Side-chain swaps in a nanobody against a Chloroflexota response regulator

An arginine on a helix, within reach of several CDR3 side chains, is the most distinctive residue of this site. It belongs to the target, a response regulator transcription factor from a Chloroflexota bacterium, and the sequence shown may be just one domain of that protein. All structures and binding outcomes here are computed, and none is measured.

Target sequence: MTVWCHTHSHIIQRHAIVPRRSRTDGLTGREVEILRRVTSGLTNRQLAEELGVSTRTIDAHLRSVYAKLGVKSRSAATRYAIEHHLV

Starting nanobody: EVQLVESGGGLVQPGGSLTLSCAASGFSVSSLNMAWYRQAPGKKRELVAYIFTDGYTAYMKSVKGRFTISRDNAKNSVYLQMNSLRAEDTAVYYCAAYDFDRDERYWGQGTLVTVSS

Predicted complex (target, then binder):
Amino acid sequence: MTVWCHTHSHIIQRHAIVPRRSRTDGLTGREVEILRRVTSGLTNRQLAEELGVSTRTIDAHLRSVYAKLGVKSRSAATRYAIEHHLV
Amino acid sequence: EVQLVESGGGLVQPGGSLTLSCAASGFSVSSLNMAWYRQAPGKKRELVAYIFTDGYTAYMKSVKGRFTISRDNAKNSVYLQMNSLRAEDTAVYYCAAYDFDRDERYWGQGTLVTVSS
Repeated sequence: MTVWCHTHSHIIQRHAIVPRRSRTDGLTGREVEILRRVTSGLTNRQLAEELGVSTRTIDAHLRSVYAKLGVKSRSAATRYAIEHHLV
Repeated sequence: EVQLVESGGGLVQPGGSLTLSCAASGFSVSSLNMAWYRQAPGKKRELVAYIFTDGYTAYMKSVKGRFTISRDNAKNSVYLQMNSLRAEDTAVYYCAAYDFDRDERYWGQGTLVTVSS
């Protein structure tokens, strides 16, 4: 079965009548931003530095993202995000 | 030591084609997810195309249908075939490998692609 995802635009979604490629798949705005930075090539350490949090906090966000997307790894999350235009 | 060396960049006219190459050492290109990124002047680096260890390929919408990522395990290299080039494709292109288990990513030095009349 296909994986569900489209591009981000939570605020804009209320103006769309047709299913959009812009989706958050239940992700918070913070989680979407984290996923985008992961796909742009940041390591967890770099992501923690940019967001001003610990790497433990980044790990927790990523676990939440994985659970919401139904994936088990960063590699799978990256594949999901690209396929569903979340990034 | 992991190294990635890009080549094949240059000046090309709109509508033209170019092949980028990325020679890897210190690991097998089939053992890590590999990707091409690009960075245009004044813009953030963006993903272009991804090839996963299982051979699955994925592309950003702006290049899908025009670009093809591939790898050659015997030459330990990854390629980006770019067709129907446009001015907005002008950027420095970077080959990247991501070692998920170590939370490390490796970059090449980049190769410049300029699409101009």

Numbering runs sequentially along each chain, with no antibody scheme. The arginine is target R74, met at the outset by binder Y98, F100 and D103. Binder N33 hydrogen bonds to neighboring target S75, while CDR2 covers the helical surface formed by T78, R79, I82 and E83. The nanobody's framework also takes part, with Y37 against target T39 to G41, L47 on target I82 and M60 on target V87.

Round 1 tries Y56D, which is expected to reduce affinity relative to the starting design. This CDR2 tyrosine lies against target R79 and E83 and hydrogen bonds to the latter. The variant cannot be placed reliably, but aspartate presumably gives up that packing and brings negative charge toward E83.

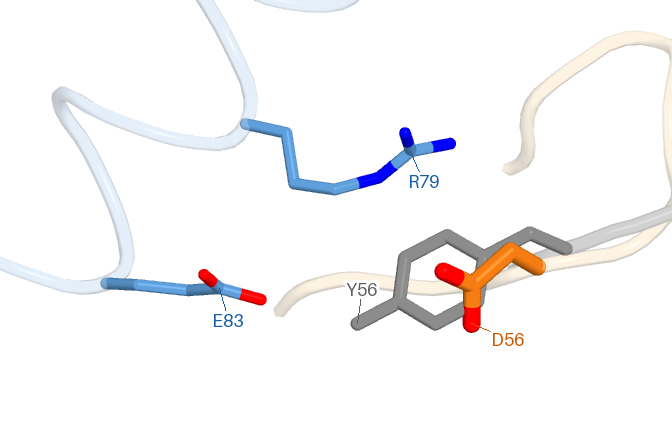
Y56D beside target R79 and E83, with the old side chain gray, the new one orange and target residues blue. Dashes in these pictures mark polar contacts in a single prediction; the discussion ignores those that don't recur across predictions.

Round 2 makes F52Y+Y98R, and the pair comes out behind in the prediction. Binder F52 rests on target T78 and R79, while Y98 both touches and hydrogen bonds to target R74. An arginine facing R74 could be repelled, but with simultaneous swaps and no dependable model, neither can be singled out.

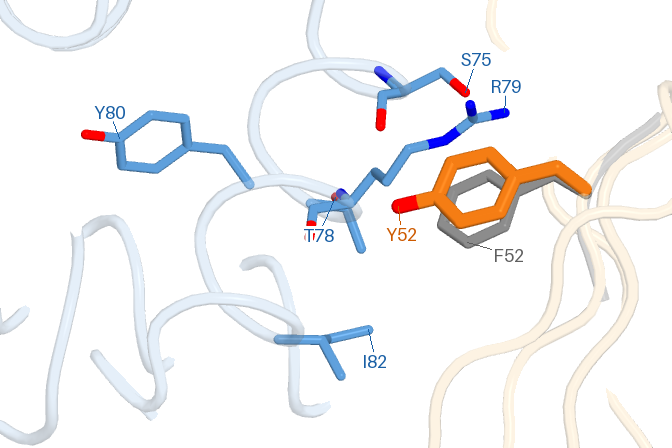
F52Y overlaid on the earlier design's pose, near target S75, T78, R79 and I82.

In round 3, N33D is expected to enhance affinity greatly, and it becomes the running best. This CDR1 position hydrogen bonds to target S75 before and after. Elsewhere, binder Y98 gains contact with target T43, and D103 gains a hydrogen bond to the backbone of target R45. Aspartate keeps nearly the same shape, so the likely advantage is its charge, which makes it a stronger acceptor and suits an arginine-rich surface.

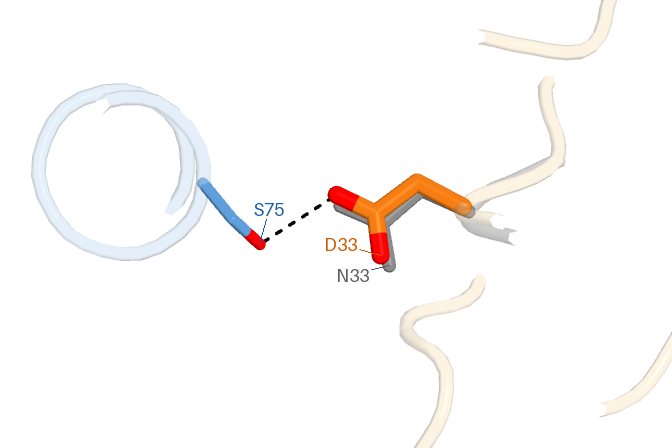
N33D with target S75.

Round 4 puts F100W into CDR3, a swap expected to hurt. Phenylalanine only grazes target R74, whereas tryptophan settles against R74 and S75. However, binder Y98 loses its hold on target R74 and T43 and touches G41 instead. The larger ring appears to make its contacts at a neighbor's expense.

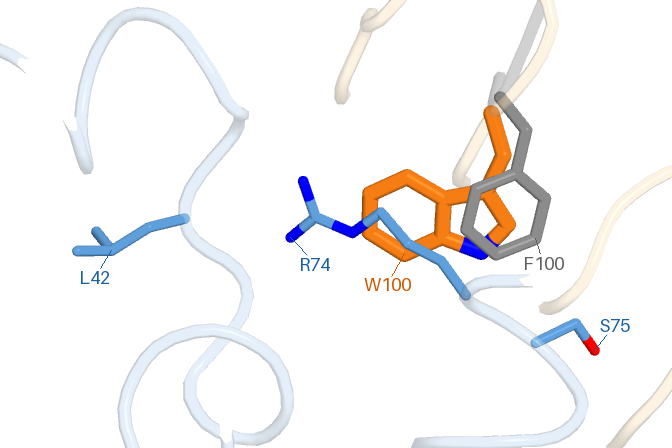
F100W with target L42, R74 and S75.

Round 5, Y98W, leaves the prediction about level and is not kept. Tyrosine's packing on target T43 and R74, with its hydrogen bond to R74, gives way to tryptophan lying along G41, L42 and T43. Either the new packing compensates or that hydrogen bond is worth little.

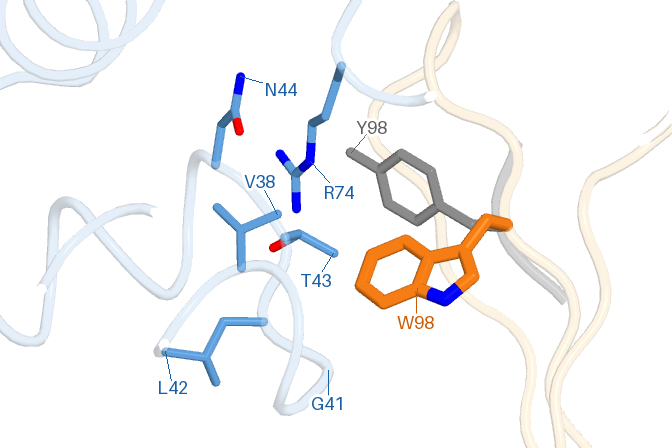
Y98W among target G41, L42, T43 and R74.

With R105N, round 6 comes out ahead in the prediction, and the swap joins N33D in the running best. The CDR3 arginine hydrogen bonds to the backbone of target G41 but holds its positive charge close to target R74. Asparagine keeps the backbone bond, trades packing on G41 for T43 and adds a hydrogen bond to target Q46, although binder Y37 slips off G41. Relief of charge repulsion is a plausible reason for the gain.

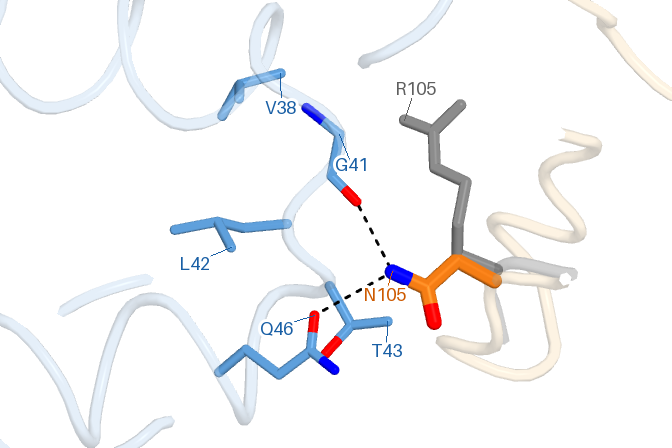
R105N near target G41, T43 and Q46.

Round 7 combines Y50T+N105Q, with no clear change in predicted affinity, so the running best stands. In CDR2, Y50 covers target T78 and I82, while threonine scarcely reaches I82. Glutamine at 105 touches target G41 without asparagine's hydrogen bonds. Binder F100 leaves target S75, but Y37 regains target G41 and M60 picks up target I82. Losses and gains may cancel, though the swaps cannot be judged separately.

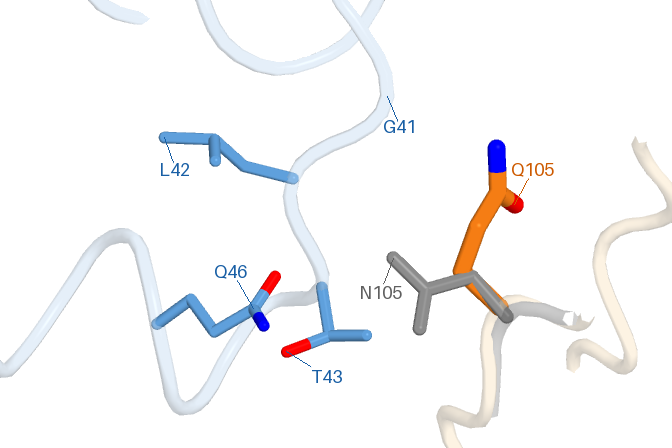
N105Q near target G41, L42, T43 and Q46.

Round 8 tests A58H+D103Q, which is expected to reduce affinity sharply. The small A58 of CDR2 sits against target I82, and D103 nestles against target T43 and N44, hydrogen bonding to the backbone of N44 and R45. No trustworthy pose emerges. Histidine might crowd I82, and the longer, neutral glutamine might fit the backbone poorly.

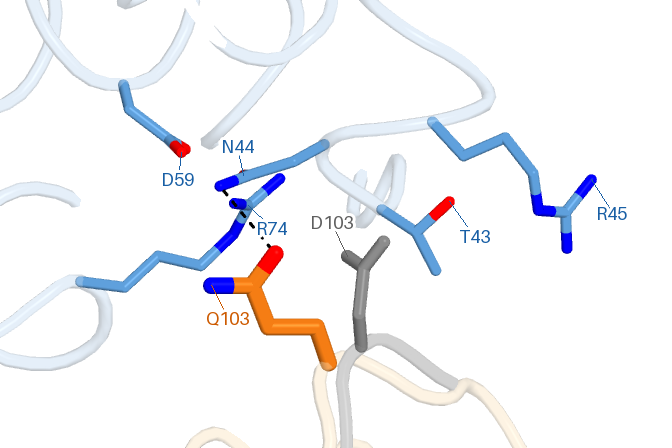
D103Q with target T43, N44, R45 and R74.

In round 9, D33H comes out behind in the prediction. Histidine still touches target S75, but the hydrogen bond is gone, as is the negative charge. Simply filling the space beside the serine seems insufficient.

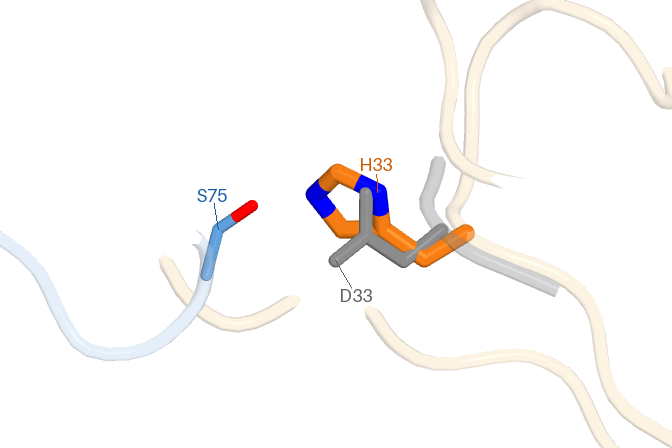
D33H next to target S75.

Round 10 tries D33R, and this is expected to hurt badly. The variant has no reliable placement to compare with aspartate's bond to target S75. A long, positive side chain near target R74 and R79 is probably a poor match, consistent with aspartate ranking above both asparagine and histidine.

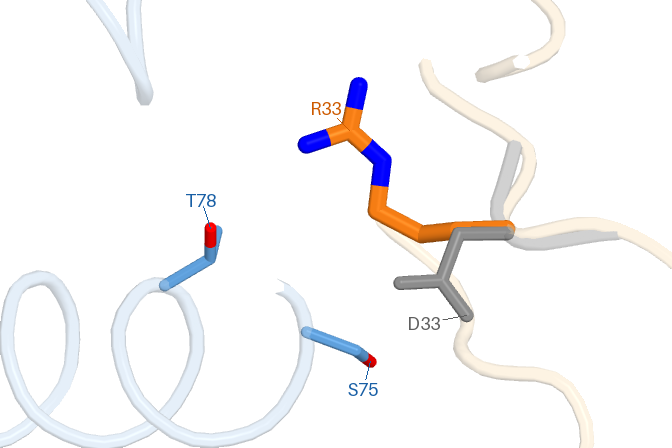
D33R superposed on the earlier design's pose, with target S75 and T78.

Round 11 makes D103N, which falls far behind in the prediction. Asparagine loses the hydrogen bonds to the backbone of target N44 and R45 and only brushes N44 and R74. Binder Y37 recovers target G41, to little avail. Since size hardly changes, the carboxylate looks like the important feature: both its oxygens can accept bonds from backbone NH groups, and its charge suits the nearby arginines.

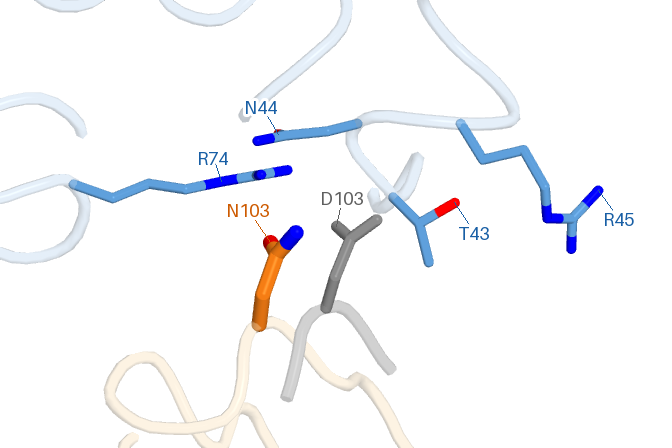
D103N beside target T43, N44, R45 and R74.

E104R, in round 12, is expected neither to help nor to hurt, and it is left out. Either side chain at this CDR3 position merely skims target T43, and binder Y37 again picks up target G41. That a charge reversal passes unnoticed next to D103 suggests charge matters mainly where a side chain engages the target.

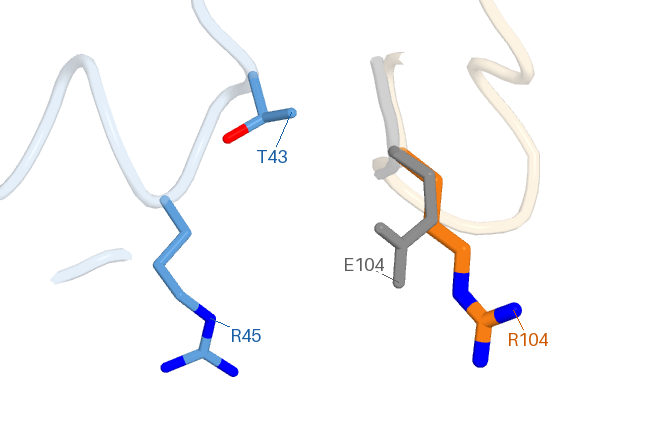
E104R with target T43 and R45.

Round 13 pairs D33Y+T57Y and is expected to reduce affinity by a wide margin. Binder D33 supplies the bond to target S75, whereas T57 in CDR2 has no persistent contact. The modelled complex is too uncertain to read. Losing the aspartate would fit the other results at 33, but a cost from T57Y cannot be excluded.

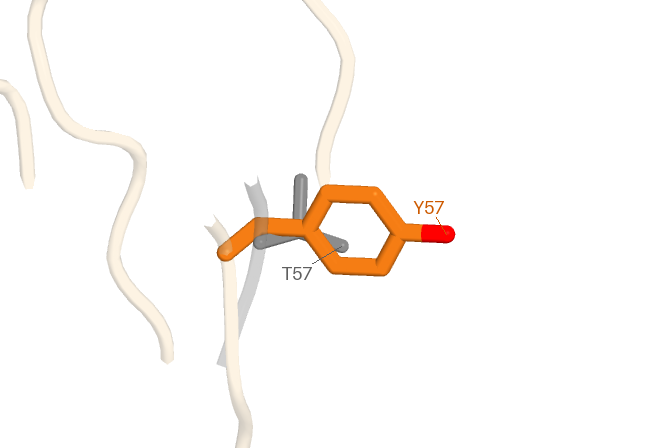
T57Y laid onto the earlier design's pose, with no target residue close enough to draw.

Round 14 brings Y98M+F100N, which is expected to help, and both swaps enter the running best. Going in, binder Y98 rests only on target G41, and F100 on target R74 and S75. Methionine makes no lasting contact, while asparagine stays against R74. Binder Y37 regains G41, and N105 loses its bond to target Q46. These contacts do not readily explain the gain, and neither swap can take the credit alone.

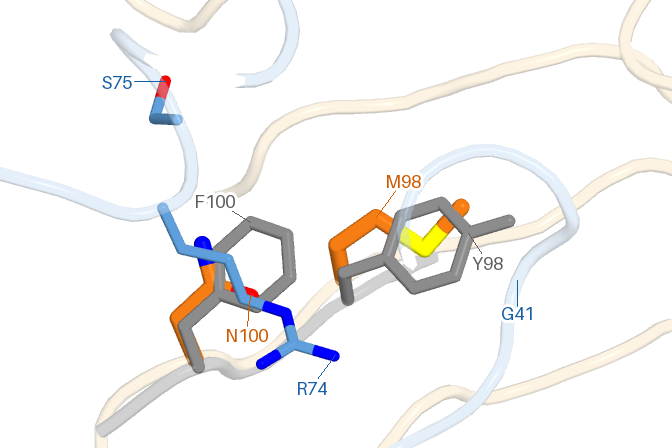
Y98M+F100N with target G41, R74 and S75.

In round 15, D101P comes out about even in the prediction and is not carried forward. Neither residue holds a contact with the target, and CDR3 apparently tolerates proline's restricted backbone here.

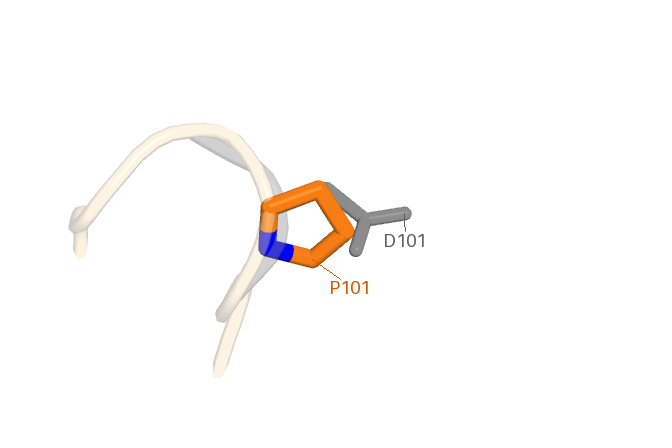
D101P, with no target residue near enough to show.

Round 16 applies F52D+D103Y, a combination expected to hurt severely. It removes both the ring lying on target T78 and R79 and the carboxylate bonded to the backbone of target N44 and R45. The variant's position is unresolved. D103N suggests that losing the carboxylate could suffice, leaving the share of F52D unknown.

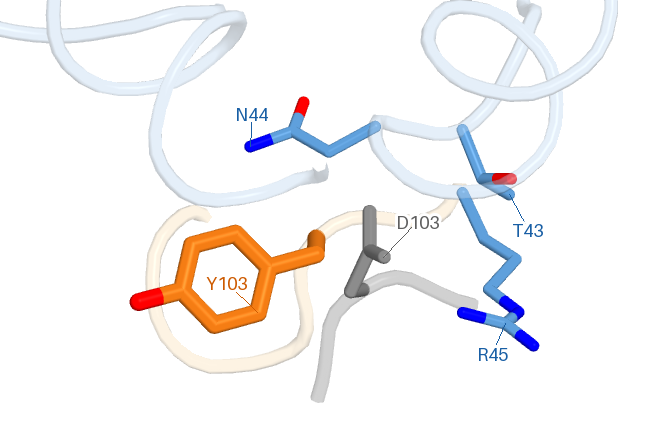
D103Y near target T43, N44 and R45.

Round 17 tests F52E alone, and it lands far behind in the prediction. Glutamate replaces the ring's packing on target T78 and R79 with a salt bridge to R79. Meanwhile binder D54 loses its own bridge to that arginine, and M60 comes off target V87. The new acid seems only to take over an existing partner while sacrificing the aromatic surface.

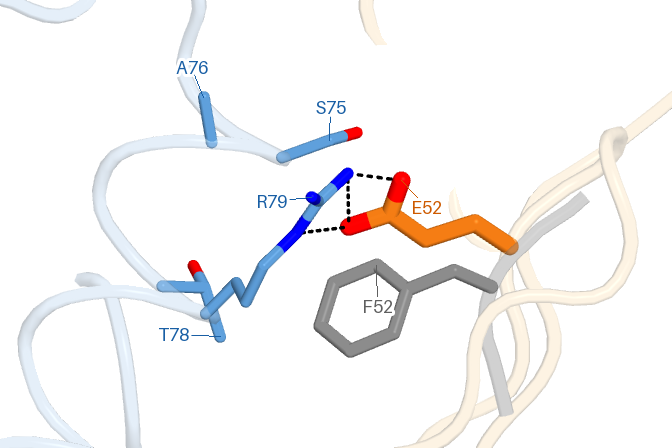
F52E among target S75, A76, T78 and R79.

In round 18, D54E+D103T is expected to reduce affinity, leaving the running best unchanged. Glutamate at 54 in CDR2 preserves the salt bridge to target R79. Threonine at 103 touches target N44 and R74 but lacks aspartate's backbone hydrogen bonds. Binder N100 gains target S75, while K61 leaves target H85 and N105 leaves target T43. The missing backbone bonds are the likelier cause, although the pair does not isolate them.

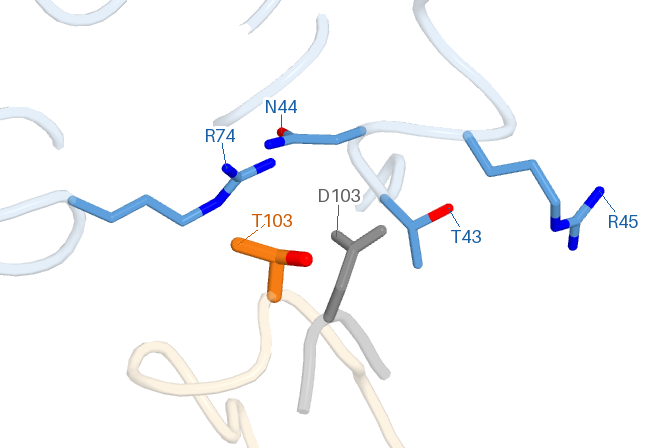
D103T with target T43, N44, R45 and R74.

The best design overall carries N33D+Y98M+F100N+R105N. It comes out far ahead of the start in the prediction, with a confidently modelled interface.

Final nanobody: EVQLVESGGGLVQPGGSLTLSCAASGFSVSSLDMAWYRQAPGKKRELVAYIFTDGYTAYMKSVKGRFTISRDNAKNSVYLQMNSLRAEDTAVYYCAAMDNDRDENYWGQGTLVTVSS

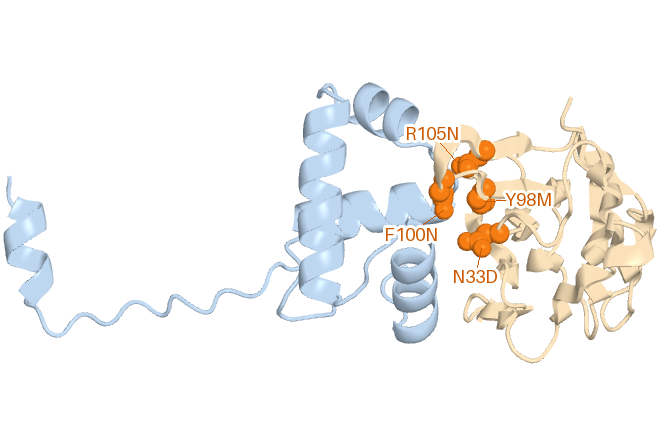
The whole final complex, with the target pale blue, the binder pale orange and side chains that differ from the start as orange spheres.

Against this target, the predictions favor short acidic side chains at particular spots: binder D33 at target S75, and D103 at the backbone of target N44 and R45. Even asparagine ranks far lower at both. In CDR2 they favor aromatic rings, F52 over target T78 and R79 and Y56 over R79 and E83, alongside the salt bridge from D54 to R79. Binder L47, Y50 and A58 cover target I82, though a variant with threonine at 50 holds level. Framework Y37, R45 and W107 meet the target's T39 to G41 stretch, and M60 and K61 reach target V87 and H85, but these framework contacts go untested.

Around target R74 and G41, the predictions prefer a neutral amide at binder 105, and methionine at 98 together with asparagine at 100. Positions 101 and 104 look tolerant. The changes to avoid are bulky or positive residues at 33, arginine at 105, tryptophan at 100, loss of the aspartate at 103, and acids in place of the rings at 52 and 56, even though both rings lie against a target arginine.